# Interface edits in an antibody Fv against an antibiotic biosynthesis monooxygenase

The starting design is an antibody Fv modelled against a helix and neighbouring loops of an antibiotic biosynthesis monooxygenase from Actinomycetes.

Target: MAVIRMHRFRVARGDLETLLAQRKRLIDGIRIANPGLTETRLTRLEDGTYLDTWRWDRAEHMLAAIAAAQGIPLVDATEALMLDASALTGEIIDERA

Starting design: VH: QVQLQESGPGLVKPSETLSLTCTVSGFTRTNYGVHWVRQAPGKGLEWLGVIFIEGLKYYNTPFTSRLTISVDTSKNQFSLKLSSVTAADTAVYYCARWTSSGFEHWGQGTLVTVSS VL: EIVLTQSPDFQSVTPKEKVTITCRASQSVSTRLHWYQQKPDQSPKLLIKHADELHSGIPSRFSGSGSGTDFTLTINSLEAEDAATYYCQQGYLMPFTFGQGTKLEIK

Predicted starting complex, target first:
Amino acid sequence: MAVIRMHRFRVARGDLETLLAQRKRLIDGIRIANPGLTETRLTRLEDGTYLDTWRWDRAEHMLAAIAAAQGIPLVDATEALMLDASALTGEIIDERA
Amino acid sequence: QVQLQESGPGLVKPSETLSLTCTVSGFTRTNYGVHWVRQAPGKGLEWLGVIFIEGLKYYNTPFTSRLTISVDTSKNQFSLKLSSVTAADTAVYYCARWTSSGFEHWGQGTLVTVSS
Amino acid sequence: EIVLTQSPDFQSVTPKEKVTITCRASQSVSTRLHWYQQKPDQSPKLLIKHADELHSGIPSRFSGSGSGTDFTLTINSLEAEDAATYYCQQGYLMPFTFGQGTKLEIK
Repeated sequence: MAVIRMHRFRVARGDLETLLAQRKRLIDGIRIANPGLTETRLTRLEDGTYLDTWRWDRAEHMLAAIAAAQGIPLVDATEALMLDASALTGEIIDERA
Repeated sequence: QVQLQESGPGLVKPSETLSLTCTVSGFTRTNYGVHWVRQAPGKGLEWLGVIFIEGLKYYNTPFTSRLTISVDTSKNQFSLKLSSVTAADTAVYYCARWTSSGFEHWGQGTLVTVSS
Repeated sequence: EIVLTQSPDFQSVTPKEKVTITCRASQSVSTRLHWYQQKPDQSPKLLIKHADELHSGIPSRFSGSGSGTDFTLTINSLEAEDAATYYCQQGYLMPFTFGQGTKLEIK
């Protein structure tokens, strides 16, 4: 069953370009090392906060990748740019292109 | 430095609920997971499940109906409950912290015996 | 579920000999294969991470190799303190799984 993991956060003024560069490097590394990451999307919301949505083909792939990310400096450096971050995970029950 | 310590009663009666606590100390910068692993006497290691500090969790398939793992983030305490125990659940129970480098940190383990 | 099968289950070994332990995965785990040493009444101790990286403080006589489905732990010149049970473990896909263990004893 496919799942979505979402992070909502603020970005300090002037940090967006750095976040985007680090996010790209992070995603590239994750896809090389882990199966199942099928889509990512970073959205700026109307209130000026950001929503980062990652689609995984299976919860088991997502969970193993989260565990594998613990203690990696690039992960820590990227998360440091995501202020007041919260996370939400959900099962995809309907999806249309 | 990260340290983990299991605690709980060493003797549990059949059909009752086994209940353990893992207390984690040391500096923790981001979301992390605490895993539970057990080892029956003379047997190998068996992974039971994980909970991340944000509450996301996964149970190994044989235990999905009996196992509950939880976290109290204010105390950095992780709990394991296993219901309807039998003699087959007699084991040393470990909590362990996983990093990108594997299980680097383990508790000392606590023996739980299921006996009348 | 990914099954890890170790070989041999048990080996009695003379000091200074080279020891080879294998771990075969039922499907690819890439390089997400780790090795642990466990002595009686002790917690497991990480030896090798990511198939071939020596964990900090582990003697250089230990080494690991492999990727995908076939992995090897080598003890190049066995010492008496190496008598223990050895486990492989995959961190590629949940549920995480361990091999059944390989017990080494000294002759």

All structures and binding changes described here are predictions rather than measurements. Binder residues carry H: or L: for the heavy or light chain, target residues have no prefix, and numbering is sequential along each chain.

H:Phe52, H:Leu56, H:Trp98 and L:Met94 cover a nonpolar patch formed by target Leu63, Ile66 and Ala67. Around it, H:Arg29 and H:Glu54 form salt bridges with Asp76 and Arg5, H:Tyr58 hydrogen-bonds to Glu60, and H:Asn31 and H:Ser100 make backbone hydrogen bonds with Gln70. L:Arg32 and L:Tyr92 meet the segment from Ala33 to Pro35. This design is the first baseline, the running best against which each variant is compared.

## Variant 1

Changing H:asparagine 31 to serine, H:tyrosine 58 to valine and L:leucine 93 to glycine gives a variant predicted to bind worse. In the baseline, H:Tyr58 lies against target Glu60 and Leu63, and L:Leu93 against Glu60 and His61. Smaller residues plausibly give up this packing, although the variant cannot be placed reliably.

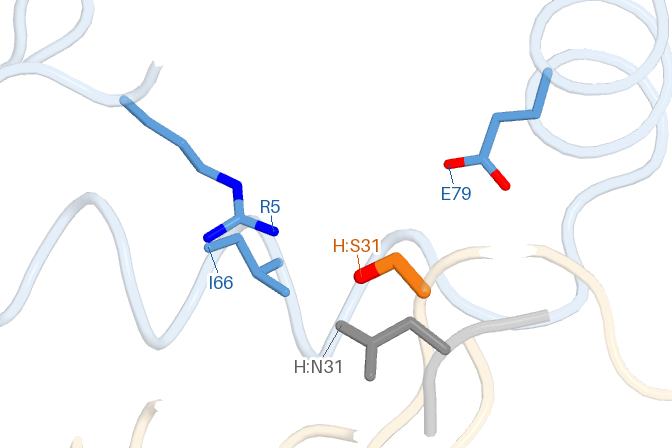
H:asparagine 31 to serine is shown with target Arg5, Ile66 and Glu79, with the old side chain gray, the new one orange and the target's residues blue. The close-ups each come from a single predicted structure, whose polar contacts are dashed; only those that persist from model to model count as bonds in the text.

## Variant 2

Together, H:phenylalanine 52 to glutamate, H:threonine 99 to serine and L:tyrosine 92 to methionine are computed to be strongly unfavorable. No dependable structure results. H:Phe52 normally covers target Ile66 and Ala67, where burying a carboxylate would probably be costly, but replacing the L:Tyr92 ring beside Pro35 may also contribute.

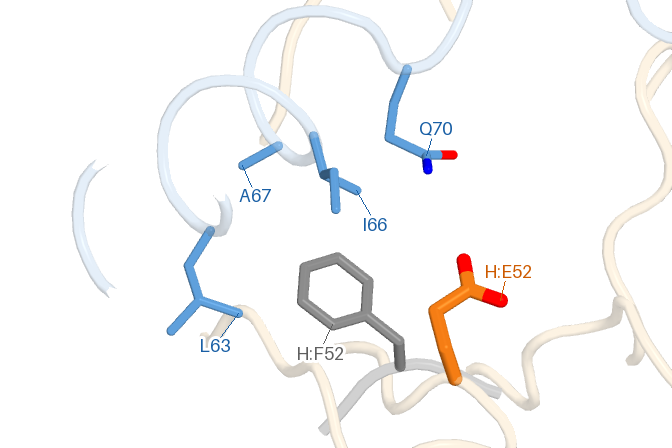
H:phenylalanine 52 to glutamate is shown with target Leu63, Ile66, Ala67 and Gln70.

## Variant 3

With H:arginine 29 to asparagine and H:asparagine 31 to serine, the design underperforms in silico. A neutral H:Asn29 cannot keep the salt bridge to target Asp76, and serine might disturb the backbone bond from H:31 to Gln70. The binding geometry is uncertain, so neither explanation is established.

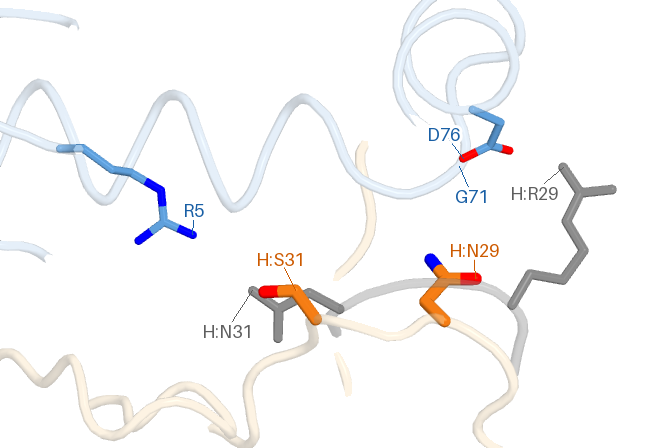
H:arginine 29 to asparagine and H:asparagine 31 to serine appear with target Arg5, Gly71 and Asp76.

## Variant 4

The pairing of H:asparagine 31 to glutamine with H:tyrosine 58 to glutamine is predicted to be damaging. Glutamine can form hydrogen bonds but lacks the flat ring that H:Tyr58 lays against target Glu60 and Leu63. That loss is one possible cause, though the new contacts are unresolved.

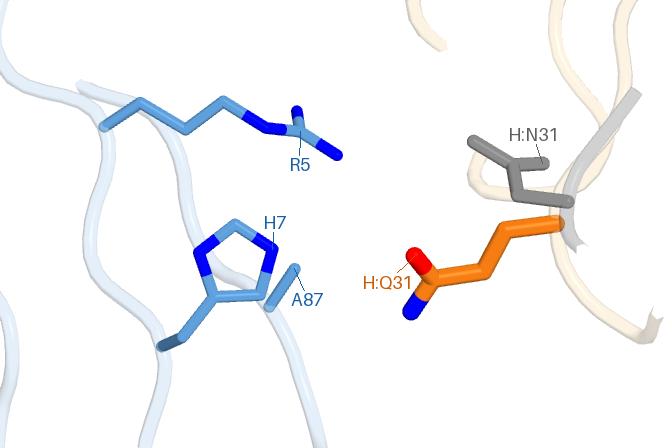
H:asparagine 31 to glutamine is drawn with target Arg5, His7 and Ala87.

## Variant 5

This variant combines H:tyrosine 58 to aspartate, L:tyrosine 92 to histidine and L:phenylalanine 96 to histidine, and is predicted to bind worse. It has no trustworthy placement. In the baseline geometry, aspartate would bring a negative charge near target Glu60, while the histidines would offer less hydrophobic surfaces to Pro35, Ala64 and Ala67.

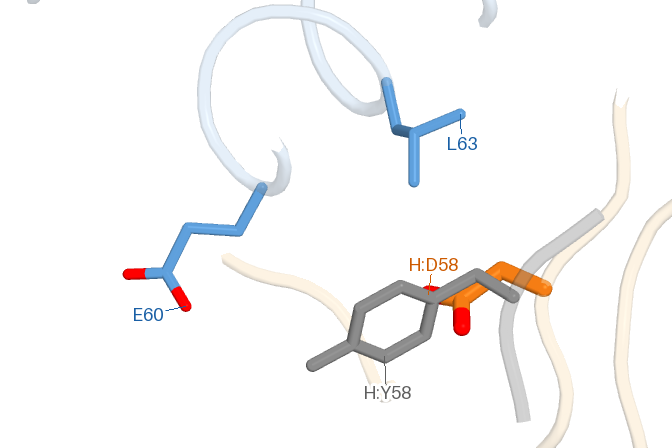
H:tyrosine 58 to aspartate is shown with target Glu60 and Leu63.

## Variant 6

The edits H:phenylalanine 52 to tyrosine and L:methionine 94 to phenylalanine are predicted to be tolerated, with essentially no change in binding. H:Tyr52 adds hydrogen bonds to the backbone of target Leu63 and Ala67, and L:Phe94 reaches beyond Leu63 to Ala64 and Ala67. Meanwhile, Glu60 loses its hydrogen bond from H:Tyr58 and its packing with L:Leu93. Gains and losses may cancel, and the starting design remains the baseline.

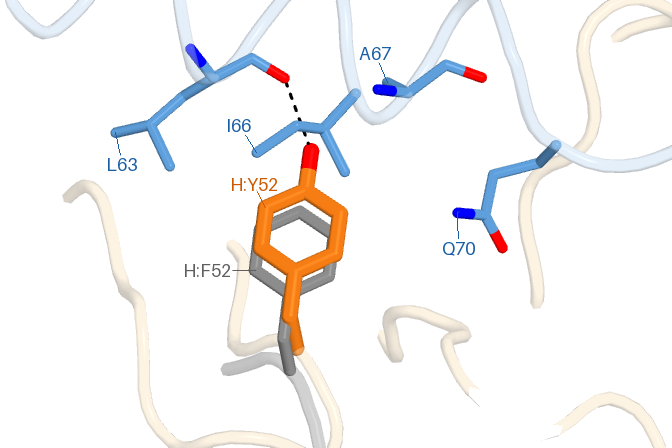
H:phenylalanine 52 to tyrosine appears with target Leu63, Ile66, Ala67 and Gln70.

## Variant 7

Carrying H:arginine 29 to proline and H:tryptophan 98 to valine, the variant outperforms the baseline in silico by a wide margin. It gives up the salt bridge to target Asp76, along with the tryptophan's hydrogen bond and packing at Ala67. In exchange, H:Thr99 settles against Gln70 and L:Phe96 against Ala67.

These contacts alone do not explain so large a gain. Proline may stiffen its loop, or the smaller valine may let neighbouring residues approach the helix. Both edits are carried forward.

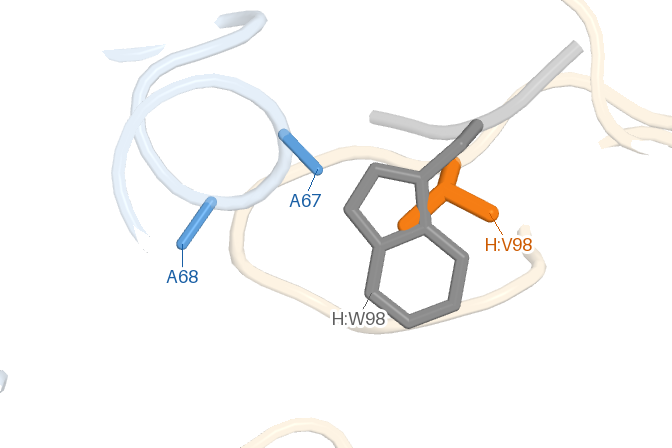
H:tryptophan 98 to valine is drawn with target Ala67 and Ala68.

## Variant 8

Introducing H:serine 100 to glycine and L:arginine 32 to isoleucine is computed to be favorable. H:Gly100 keeps the backbone hydrogen bond with target Gln70 but loses the baseline's contacts with Ala68 and Ile72. L:Ile32 only grazes Ala33, whereas arginine hydrogen-bonded to Ala33 and Asn34.

Nearby, H:Val98 now rests on Ala67 and Gln70, and H:Thr99 shifts from Gln70 to Gly71. A better-seated loop may outweigh the lost hydrogen bonds, which include that of H:Tyr58 to Glu60. Both edits join the baseline.

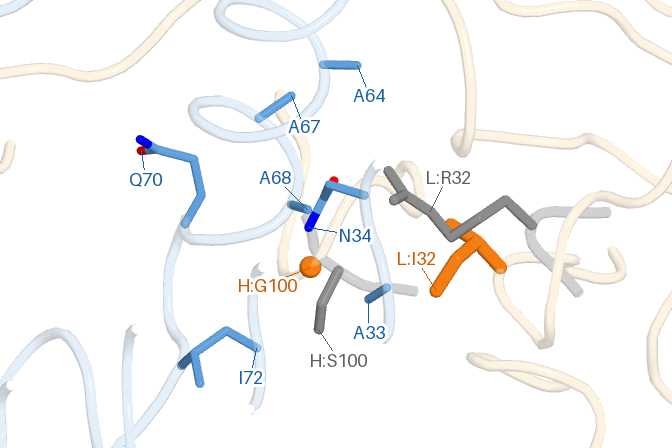
H:serine 100 to glycine and L:arginine 32 to isoleucine appear with target residues including Ala33, Asn34, Ala68, Gln70 and Ile72.

## Variant 9

A design with H:asparagine 31 to aspartate and L:isoleucine 32 to tyrosine is predicted to bind far worse. One edit adds charge to a residue bonded to target Gln70, and the other adds bulk beside Ala33. Without a reliable model of the complex, contacts cannot identify the cause.

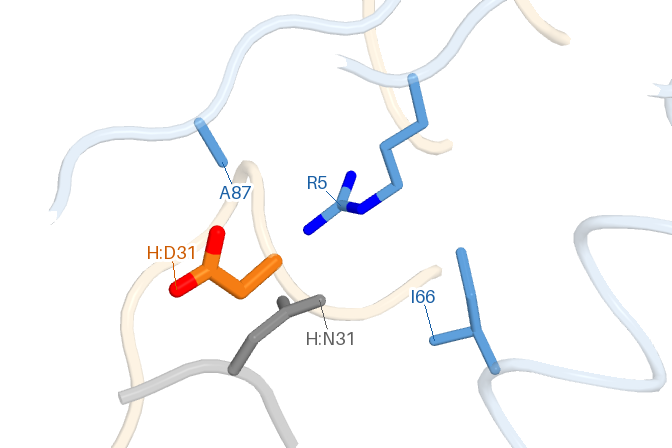
H:asparagine 31 to aspartate is shown with target Arg5, Ile66 and Ala87.

## Variant 10

In combination, H:glutamate 54 to aspartate, L:glycine 91 to asparagine and L:tyrosine 92 to leucine are predicted to be severely damaging. The salt bridge to target Arg5 survives, L:Asn91 remains marginal at Ala64, and L:Leu92 keeps Pro35 but loses Ala33. Further away, H:Val98 loses its packing with Gln70, H:Thr99 its packing with Gly71, and H:Ser101 its backbone bond with Ala67. The cost may therefore be largely indirect.

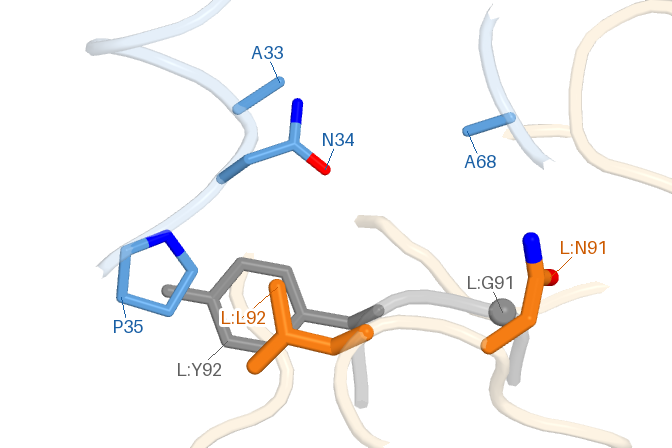
L:tyrosine 92 to leucine and L:glycine 91 to asparagine appear with target Ala33, Asn34, Pro35 and Ala68.

## Variant 11

Editing H:serine 101 to isoleucine and L:phenylalanine 96 to tyrosine is computed to be highly unfavorable. H:Ser101 bonds to the backbone of target Ala67 and sits against Ala68, whereas isoleucine merely brushes Ala68. L:Tyr96 loses close contact with Ala67, and H:Val98 and H:Thr99 also loosen. Both replacements are larger, suggesting that there is little spare room against these alanines.

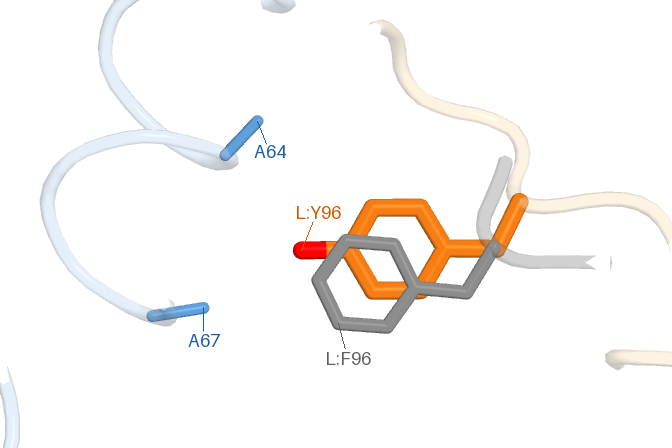
L:phenylalanine 96 to tyrosine is drawn with target Ala64 and Ala67.

## Variant 12

After H:leucine 56 to phenylalanine, H:tyrosine 58 to lysine and H:glycine 100 to arginine, the design underperforms greatly in silico. Its position on the target is unclear. H:Leu56 and H:Tyr58 both cover Leu63 in the baseline, so altered shape and charge could spoil that fit, while arginine could crowd the backbone pairing with Gln70.

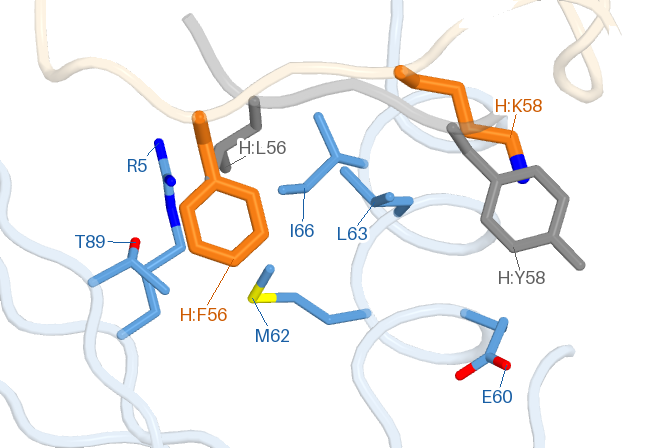
H:leucine 56 to phenylalanine and H:tyrosine 58 to lysine appear with target residues including Glu60, Leu63 and Thr89.

## Variant 13

The variant bearing H:tyrosine 32 to phenylalanine and L:isoleucine 32 to tyrosine is predicted to bind worse. L:Tyr32 broadens a faint contact with target Ala33 into packing against Ala33, Asn34 and Ala68, while H:32 only skims Gln70 with either ring. The contacts do not explain the decline.

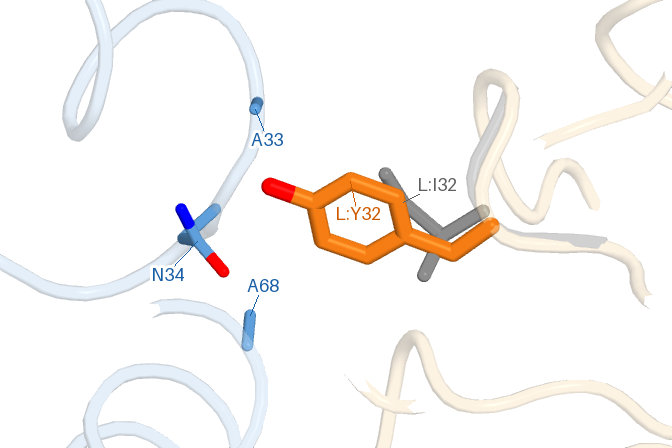
L:isoleucine 32 to tyrosine is shown with target Ala33, Asn34 and Ala68.

## Variant 14

Here H:asparagine 31 to aspartate accompanies H:threonine 99 to serine, and the pair is predicted to be very damaging. H:Asp31 retains the backbone bond to target Gln70 but lies near the similarly charged Glu79. H:Ser99, lacking threonine's methyl group, loses its packing with Gly71. Although H:Tyr32 replaces H:Val98 against Gln70, the bond between H:Ser101 and Ala67 disappears. Repulsion and a loosened loop are both plausible, and repulsion would also fit variant 9.

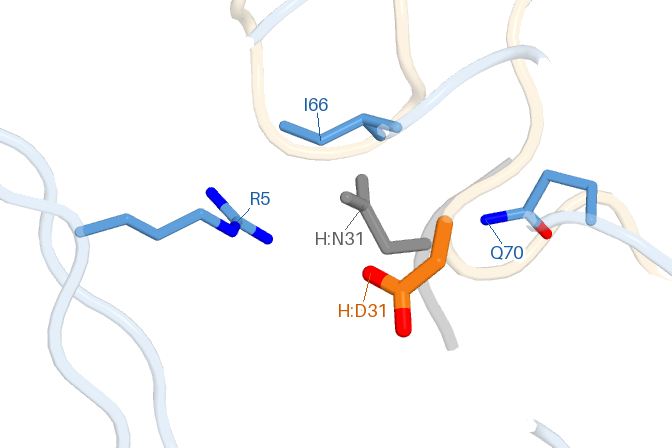
H:asparagine 31 to aspartate is drawn with target Arg5, Ile66 and Gln70.

## Variant 15

Taken together, H:valine 98 to histidine and H:glycine 100 to valine are computed to be unfavorable. H:Val100 gains a backbone bond with target Ala68 and packing with Ile72. However, H:His98 makes only weak contact with Ala67 and Gln70, and H:Ser101 loses its hold on Ala67 and Ala68. The gains at one position seem to come at its neighbours' expense.

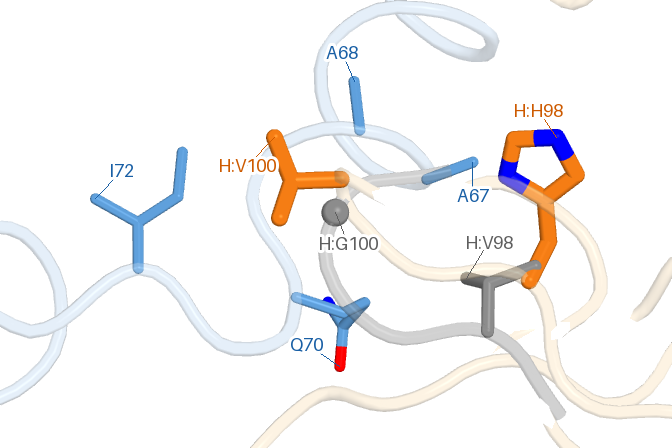
H:glycine 100 to valine and H:valine 98 to histidine appear with target Ala67, Ala68, Gln70 and Ile72.

## Variant 16

With H:phenylalanine 52 to proline, H:valine 98 to leucine and L:phenylalanine 96 to threonine, the Fv is predicted to bind much worse. All three original residues press against target Ala67. Removing two aromatic rings probably uncovers the nonpolar patch, though the modelled complex is too uncertain to confirm this. Variant 8 is still the baseline.

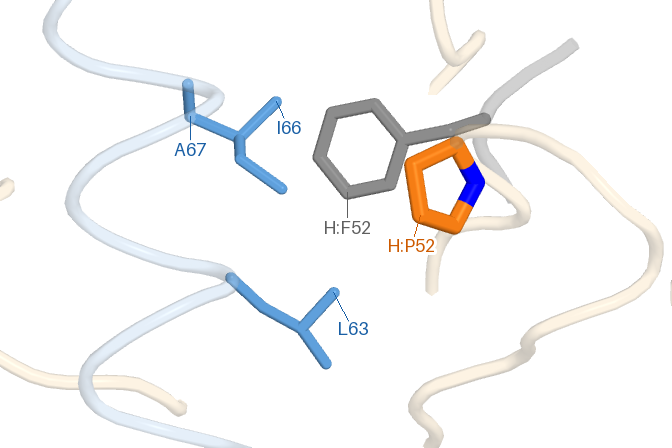
H:phenylalanine 52 to proline is overlaid on the baseline pose with target Leu63, Ile66 and Ala67.

## Variant 17

The combination of H:phenylalanine 52 to tryptophan, L:isoleucine 32 to tyrosine and L:tyrosine 92 to arginine is predicted to be advantageous. H:Trp52 covers the same target residues, Leu63, Ile66 and Ala67, with a broader ring system. L:Tyr32 lies against Ala33, Asn34 and Ala68 and hydrogen-bonds to Asn34. L:Arg92 trades packing with Ala33 and Pro35 for a hydrogen bond to the Ala33 backbone.

L:Tyr32 also occurs in variants 9 and 13, which underperform, so any benefit may depend on its partners. No single edit can be credited, and all three are kept.

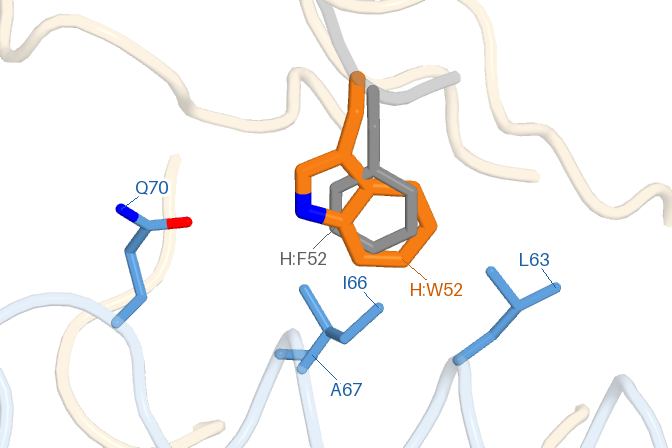
H:phenylalanine 52 to tryptophan is shown with target Leu63, Ile66, Ala67 and Gln70.

## Final design and target preferences

Variant 17 is the best design overall and is predicted to bind far better than the start. It differs by H:Pro29, H:Trp52, H:Val98, H:Gly100, L:Tyr32 and L:Arg92.

Final design: VH: QVQLQESGPGLVKPSETLSLTCTVSGFTPTNYGVHWVRQAPGKGLEWLGVIWIEGLKYYNTPFTSRLTISVDTSKNQFSLKLSSVTAADTAVYYCARVTGSGFEHWGQGTLVTVSS VL: EIVLTQSPDFQSVTPKEKVTITCRASQSVSTYLHWYQQKPDQSPKLLIKHADELHSGIPSRFSGSGSGTDFTLTINSLEAEDAATYYCQQGRLMPFTFGQGTKLEIK

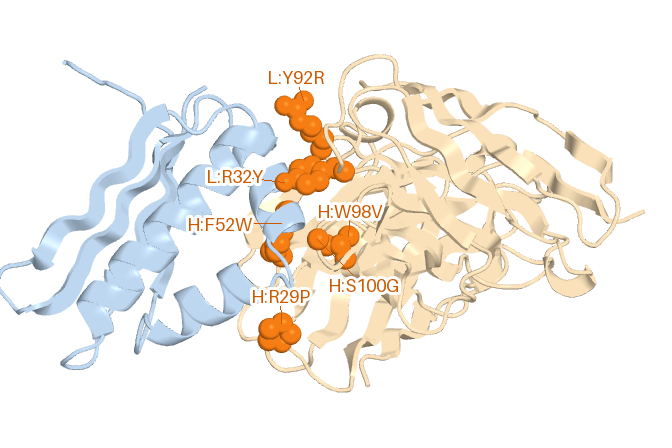
The final complex is shown with the target pale blue, the binder pale orange and side chains that differ from the start as orange spheres.

The predictions favor hydrophobic cover over target Leu63, Ala64, Ile66 and Ala67, supplied by aromatic rings at H:52, H:58 and L:96 and supported by H:Leu56 and L:Met94. From Ala67 to Gly71 they favor compact residues, with H:Val98 and H:Thr99 packing closely while H:Gly100 and H:Ser101 pair with the target backbone. At the edges, the preferred design has a neutral H:Asn31 bonded to Gln70, an acidic H:Glu54 facing Arg5, and hydrogen-bonding side chains at L:32 and L:92 facing Asn34 and Ala33.

Because every variant combines edits, these preferences remain inferences. The predictions disfavor designs that strip rings from the nonpolar patch, put charge on it, place an acid at H:31 or enlarge the residues at H:98, H:100 and H:101. The Asp76 salt bridge appears dispensable, and a close fit along the helix seems to matter more than additional hydrogen bonds.